Changing a nanobody against the cell division protein BolA

The target was BolA from Gammaproteobacteria: MESDKIKEMLASALGDCDIEVDITGNKLVLRLVSDIFEGLSQVKRQKKVYAILNDMVTSGEVHAVTMYTSTPREIGR

The starting nanobody, numbered sequentially along its chain, was: QVQLQESGGGLVQAGGSLRLSCAVSGITVSINNMYWYRQAPGKQRELVAIIWANGNILYADSAKGRFTISRDNTKNTVYLQMDNLKPEDTAVYYCNADYNGEEYWGQGTQVTVSS

Backbone model:
Amino acid sequence: MESDKIKEMLASALGDCDIEVDITGNKLVLRLVSDIFEGLSQVKRQKKVYAILNDMVTSGEVHAVTMYTSTPREIGR
Amino acid sequence: QVQLQESGGGLVQAGGSLRLSCAVSGITVSINNMYWYRQAPGKQRELVAIIWANGNILYADSAKGRFTISRDNTKNTVYLQMDNLKPEDTAVYYCNADYNGEEYWGQGTQVTVSS
Repeated sequence: MESDKIKEMLASALGDCDIEVDITGNKLVLRLVSDIFEGLSQVKRQKKVYAILNDMVTSGEVHAVTMYTSTPREIGR
Repeated sequence: QVQLQESGGGLVQAGGSLRLSCAVSGITVSINNMYWYRQAPGKQRELVAIIWANGNILYADSAKGRFTISRDNTKNTVYLQMDNLKPEDTAVYYCNADYNGEEYWGQGTQVTVSS
């Protein structure tokens, strides 16, 4: 499983989003920054991403995930 | 009306097991995405596991290898089998679903793991 491929799949589905992907073994850590999260709870933000990860679970590439979501304003951008 | 009711929590020693149940009415678990979340005091609510409508399963890193999500379509119930429990698993566990653009949560069930 390659981090660049995961990043491309997420970018294609989410649109305008800064994405950092860390892979350790079969574990995936995602850091996402985007205005698409504005006005959403952390649970709702993460669920937008989980929908995309379902496709990756089907392919057998993802088994465990940790996720951090922010808007640009929340991180001073 | 959609209702989610968790049960099966309690006090258990480290290394022990618990099975949580989520009885669901108003939506059909076999065709909806179902989630387990947990919240420890002073912490944000965090994902534990997902079972998607298509049957795919994903775990949070902290749960992988120890917890198992499943569902029983005839009882319209979702389960979380928790094995090899640790003190850091102490939290209120919530069942969750989305339906018609709305977010539904159970009242939660307390899990307390003593060392």

All structures and binding outcomes here were predicted by computation, and none has been measured.

Design 1. With glycine in place of Leu58 in CDR2 and proline in place of Glu103 in CDR3, computed binding went down sharply from the starting nanobody, our reference. Leu58 had packed against the target's Val57, His63, Ala64 and Val65, while Glu103 only grazed its Val43 and Lys44. The variant had no reliable pose. Stripping away the leucine side chain was a plausible cause, but proline's constraint on the backbone could also have mattered.

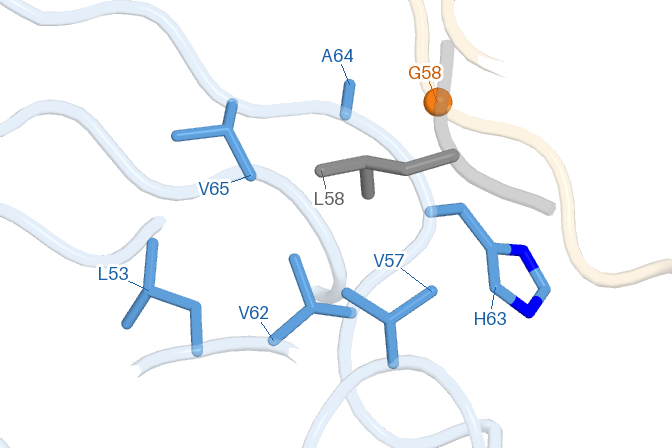
Glycine in place of Leu58 near the target's Val57, His63, Ala64 and Val65, with the old side chain gray, the new residue orange and target residues blue. The close-ups each come from a single predicted structure, whose polar contacts are dashed; the description keeps to bonds found in a majority of the models.

Design 2. Arginine in place of Tyr35, in CDR1, was predicted to be very harmful. The tyrosine had rested against the target's Lys47, and with arginine the binder could not be placed confidently. An aromatic ring suits the hydrocarbon stem of a lysine, whereas arginine probably brought unwelcome positive charge near its tip.

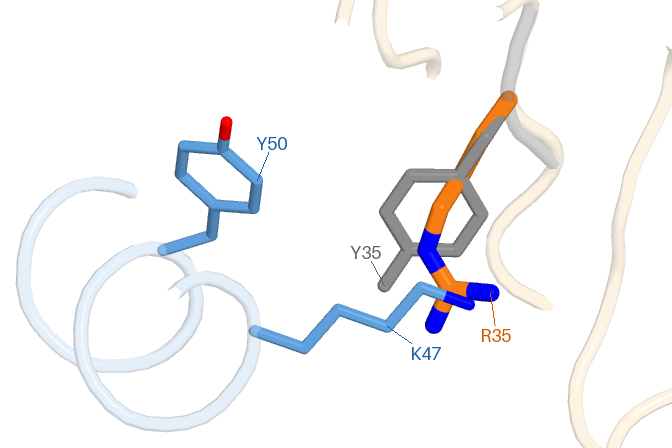
Arginine in place of Tyr35, overlaid on the earlier design's pose, with the target's Lys47 and Tyr50.

Design 3. Isoleucine in place of both Leu58 and Asp98, the latter in CDR3, made the modelled interaction much weaker. Asp98 had packed against the target's Lys47 and formed a salt bridge with it, which isoleucine cannot do. At position 58, isoleucine kept leucine's size but moved the branch closer to the backbone. No dependable pose emerged, and either change could have been responsible.

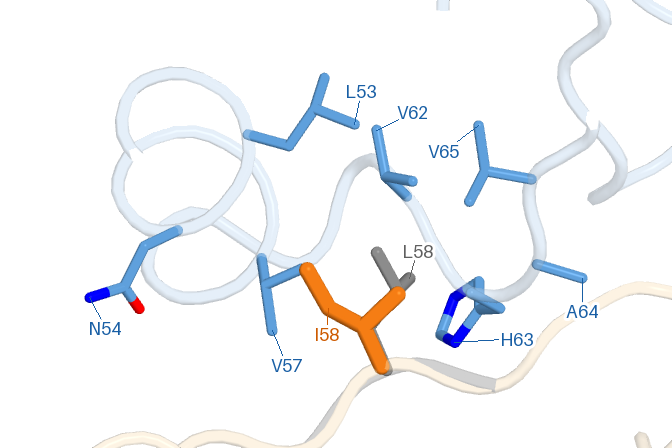
Isoleucine in place of Leu58, overlaid on the earlier design's pose, with target residues including Val57, His63, Ala64 and Val65.

Design 4. Phenylalanine in place of Tyr35, together with valine in place of Leu58, underperformed badly in silico. The first change removed the hydroxyl from the ring that lay against the target's Lys47. The second shortened the side chain that reached the target's Val57 and Val65. Both were chemically modest, yet the resulting complex was too uncertain to show which contact suffered.

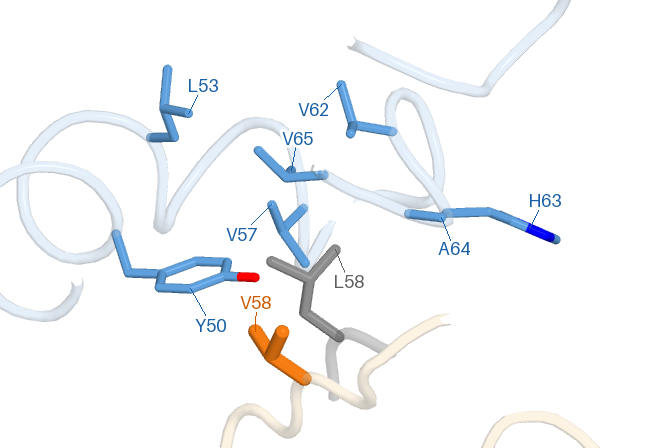
Valine in place of Leu58, with target residues including Val57, His63, Ala64 and Val65.

Design 5. Leucine in place of Asp98, on its own, was predicted to be strongly deleterious. There was no trustworthy pose to inspect. Leucine could in principle pack against the stem of the target's Lys47, but it could not pair with the charge, which suggested that the salt bridge was what made aspartate valuable.

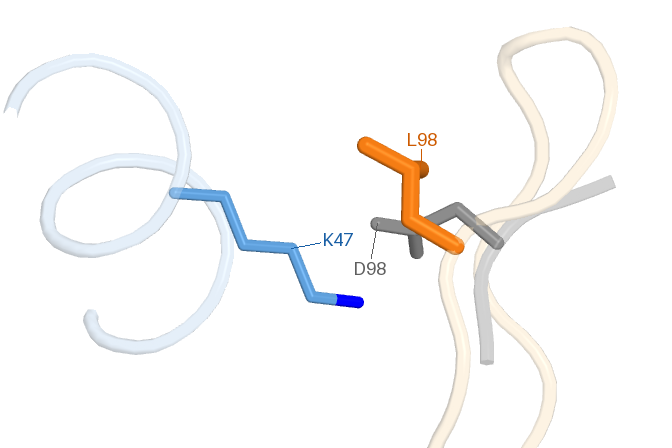
Leucine in place of Asp98, with the target's Lys47.

Design 6. With glycine in place of Tyr59, in CDR2, computed binding went down. Tyr59 had made a backbone-to-backbone hydrogen bond with Val65, in a strand of the target, and the variant's placement was uncertain. Glycine retains the atoms for that bond, so the tyrosine side chain may have helped by holding the binder's backbone in a shape suitable for pairing.

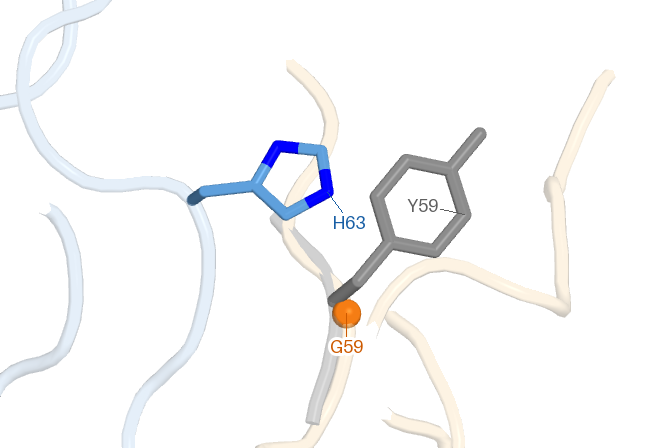
Glycine in place of Tyr59, with the target's His63.

Design 7. Arginine in place of Ile50, in CDR2, and lysine in place of Asp98 were together predicted to be very harmful. Ile50 had packed on the target's Tyr50, and Asp98 had paired with its Lys47. No credible pose remained. A charge replacing a hydrophobic contact and a lysine facing another lysine were both likely liabilities, though their effects could not be separated.

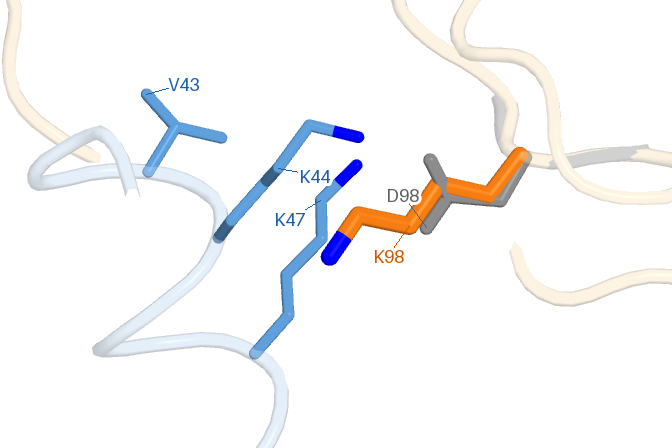
Lysine in place of Asp98, overlaid on the earlier design's pose, with the target's Val43, Lys44 and Lys47.

Design 8. Phenylalanine in place of Leu58 made the modelled interaction weaker. Leucine's fit against the target's Val57, His63, Ala64 and Val65 gave way to an unresolved binding mode. Because this was the only change, it suggested that being hydrophobic was not enough here and that the patch preferred leucine's shape.

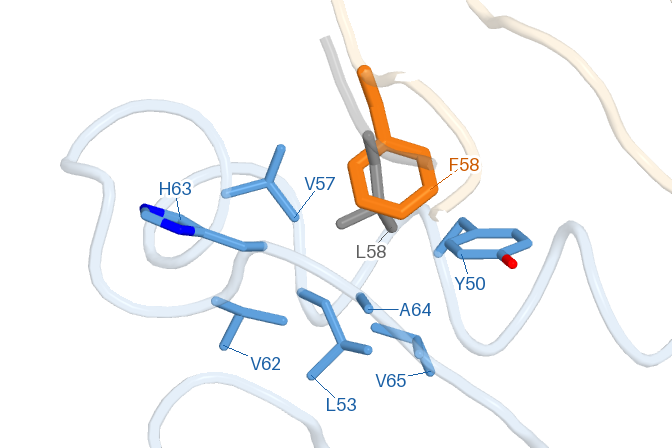
Phenylalanine in place of Leu58, with target residues including Val57, His63, Ala64 and Val65.

Design 9. Serine in place of Asn56 and threonine in place of Tyr59, both in CDR2, underperformed the reference in silico. Asn56 had hydrogen-bonded to the target's Asn54, including its backbone, and to Thr58, while packing on Val57. Serine kept only the bond to Thr58, which the binder's own Asn54 now also engaged. Thr59 lost the backbone bond to the target's Val65 and merely brushed that stretch, so either change might have explained the decline.

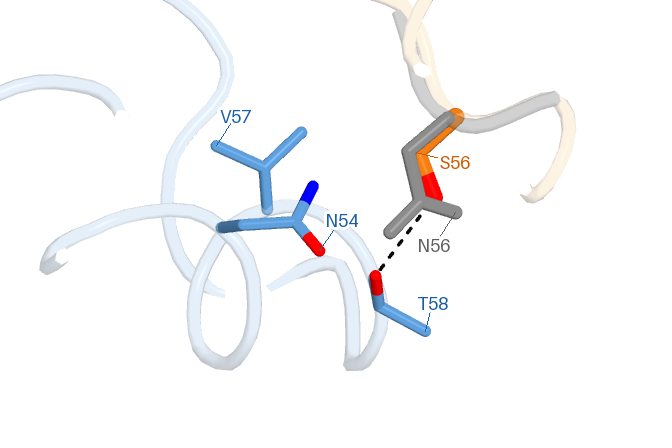
Serine in place of Asn56, with the target's Asn54, Val57 and Thr58.

Design 10. With alanine in place of Asn56, computed binding went up, and this design became the reference. Alanine gave up asparagine's hydrogen bonds and made only glancing contact with the target's Asn54, Val57 and Thr58. Meanwhile, the binder's Asn54 gained a hydrogen bond to the target's Thr58, and the binder's Tyr59 gained a backbone bond to the target's His63. The smaller residue may have let CDR2 settle into a better fit.

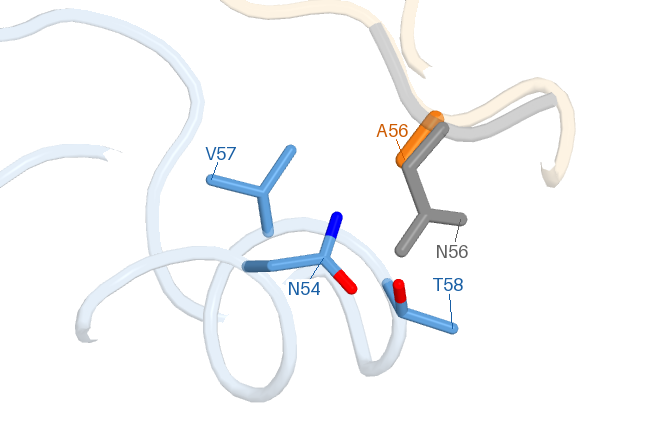
Alanine in place of Asn56, with the target's Asn54, Val57 and Thr58.

Design 11. Threonine in place of Ile31, in CDR1, and tyrosine in place of Trp52, in CDR2, were jointly predicted to be beneficial, and both were carried forward with Ala56. Position 31 had no lasting target contact before or after. Tyr52 kept tryptophan's packing on the target's Tyr50, Asn54 and Val57 and added a hydrogen bond to the backbone of Tyr50. The binder's Ala56 now packed on the target's Val57 and Thr58, and its Lys64 hydrogen-bonded to the target's Asn26, although its Leu58 lost contact with the target's Tyr50. Tyrosine was the likelier contributor, but it was not tested alone.

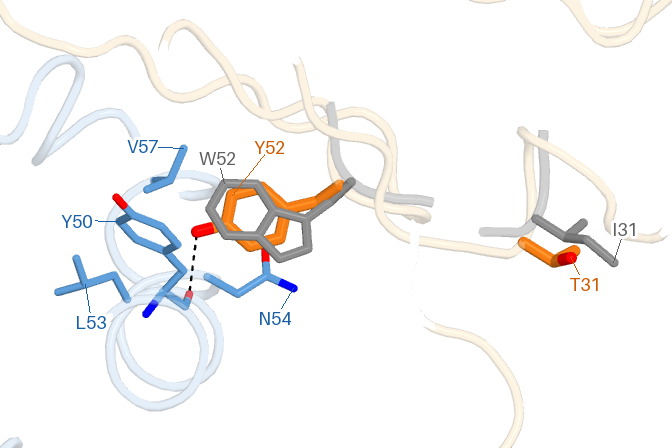
Tyrosine in place of Trp52 and threonine in place of Ile31, with the target's Tyr50, Leu53, Asn54 and Val57.

Design 12. Phenylalanine in place of Tyr52 and asparagine in place of Ala56 made the modelled interaction much weaker than the reference. Phe52 still packed on the target's Tyr50 and Asn54, but lost Val57 and the backbone hydrogen bond. Asn56 recovered its original hydrogen bonds, while the bonds from the binder's Asn54 to the target's Thr58 and from its Tyr59 to the target's His63 disappeared. The binder's Leu58 shifted from the target's Ala64 toward Tyr50. This fitted the idea that asparagine hindered its neighbours, though the missing hydroxyl could also have counted.

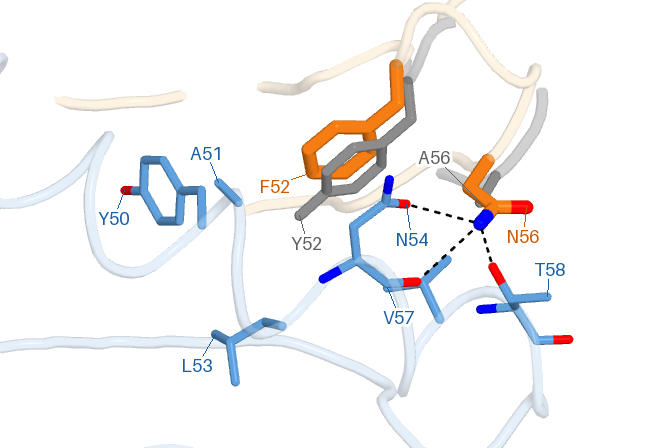
Asparagine in place of Ala56 and phenylalanine in place of Tyr52, with target residues including Tyr50, Asn54, Val57 and Thr58.

Design 13. Aspartate in place of Asn33, in CDR1, and alanine in place of Ile57, in CDR2, outperformed the reference in silico, and both joined the changes already kept. Neither residue at position 33 touched the target consistently. Ile57 had skimmed the target's Val57, and alanine skimmed Val57 and His63. These contacts did not explain the gain.

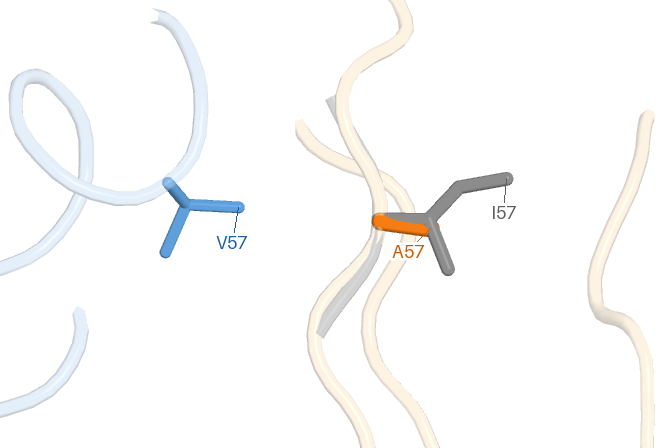
Alanine in place of Ile57, with the target's Val57.

Design 14. With phenylalanine in place of Tyr35 and proline in place of Leu58, computed binding went down steeply against the new reference. Tyr35 had still been resting on the target's Lys47, and Leu58 on the patch around its Val57 and Val65. No convincing pose was found. Proline could have distorted the backbone beside the binder's Tyr59, but the effect of phenylalanine again remained unseparated.

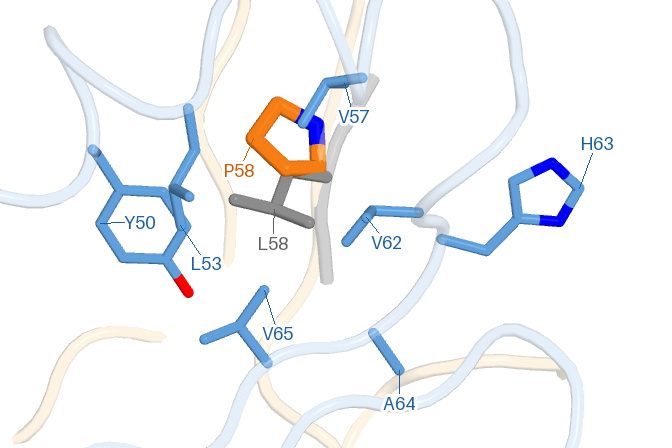
Proline in place of Leu58, with target residues including Val57, His63, Ala64 and Val65.

Design 15. Serine in place of Tyr52 and tryptophan in place of Ala97, in CDR3, were predicted to be strongly deleterious. Serine lost tyrosine's packing and hydrogen bond, only grazing the target's Tyr50 and Thr58. Ala97 had lightly touched the target's Lys47, whereas tryptophan found no stable partner. The binder's Leu47 left the target's Tyr50, and the binder's Asn54 lost its bonds to the target's Asn54 and Thr58. New contacts, from the binder's Leu58 to the target's Tyr50 and Val62 and a salt bridge from Glu103 to the target's Lys44, did not compensate. A hydroxyl without the ring seemed insufficient, although the bulky tryptophan may have shared the blame.

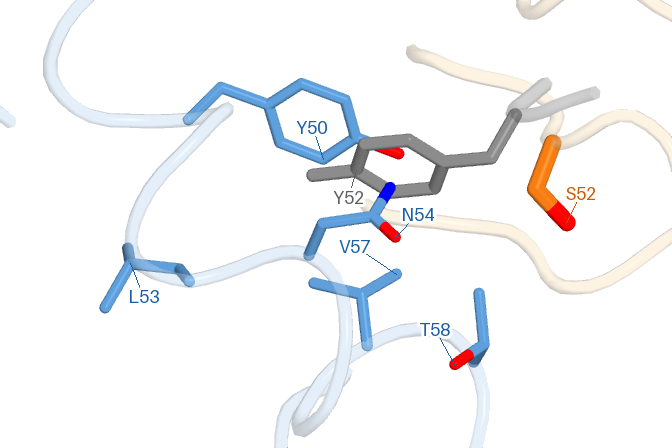
Serine in place of Tyr52, with the target's Tyr50, Leu53, Asn54, Val57 and Thr58.

Design 16. Phenylalanine in place of Tyr52, with isoleucine in place of Leu58, underperformed the reference by a wide margin in silico. Phe52 kept the target's Asn54 and Val57 but lost both packing and hydrogen bonding with Tyr50. Ile58 kept the target's Val57 and Val65 but lost His63 and Ala64. The hydrogen bond between Asn54 of the binder and Asn54 of the target also went. Each conservative change thus gave up part of its site, and both may have contributed.

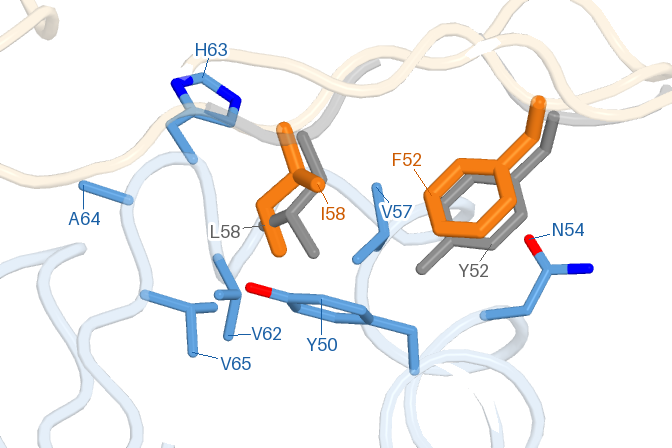
Isoleucine in place of Leu58 and phenylalanine in place of Tyr52, with target residues including Tyr50, Asn54, Val57, His63, Ala64 and Val65.

The best overall was design 13, carrying Thr31, Asp33, Tyr52, Ala56 and Ala57. It had a confidently modelled interface and far stronger predicted binding than the start. Its sequence was: QVQLQESGGGLVQAGGSLRLSCAVSGITVSTNDMYWYRQAPGKQRELVAIIYANGAALYADSAKGRFTISRDNTKNTVYLQMDNLKPEDTAVYYCNADYNGEEYWGQGTQVTVSS

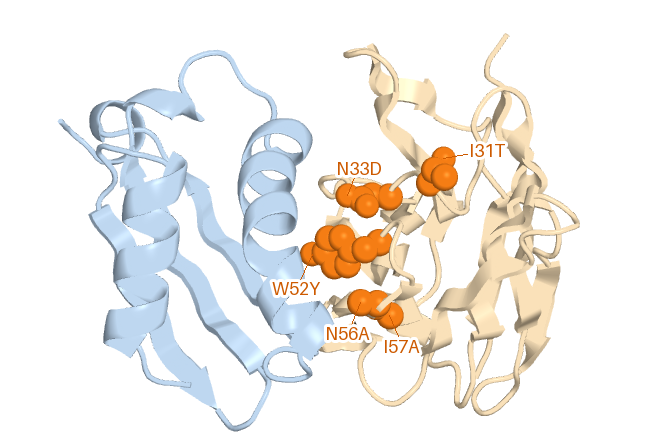
The whole final complex, with the target pale blue, the binder pale orange and side chains that differ from the start as orange spheres.

So what did BolA want from a binder? Around its helical Lys47, the predictions favored an aromatic neighbour and a negative charge, supplied by the binder's Tyr35 and Asp98, with Asn96 adding a hydrogen bond. Along the target's Tyr50, Asn54, Val57 and Thr58, they favored hydrophobic packing from the binder's Leu47 and Ile50, a ring able to donate a hydrogen bond at position 52, and a small alanine at 56, with the binder's Asn54 providing polar contacts.

At the target's Val57 and His63 to Val65, they favored leucine at binder position 58, with Tyr59 pairing backbone to backbone. The binder's framework completed the interface, with Tyr37 and Trp105 on the target's Val43, Lys64 on its Ala64 and Asp61 in a salt bridge with its Lys27, though none of these was varied.

The predictions argued against positive charge near the target's Lys47, a hydrophobic replacement for the binder's Asp98, and glycine at 59. Every design that replaced Leu58 or Tyr52 also fared worse, although most carried a second change. Finally, they favored judging a residue together with its neighbours, since giving up the hydrogen bonds at position 56 made the modelled interaction stronger.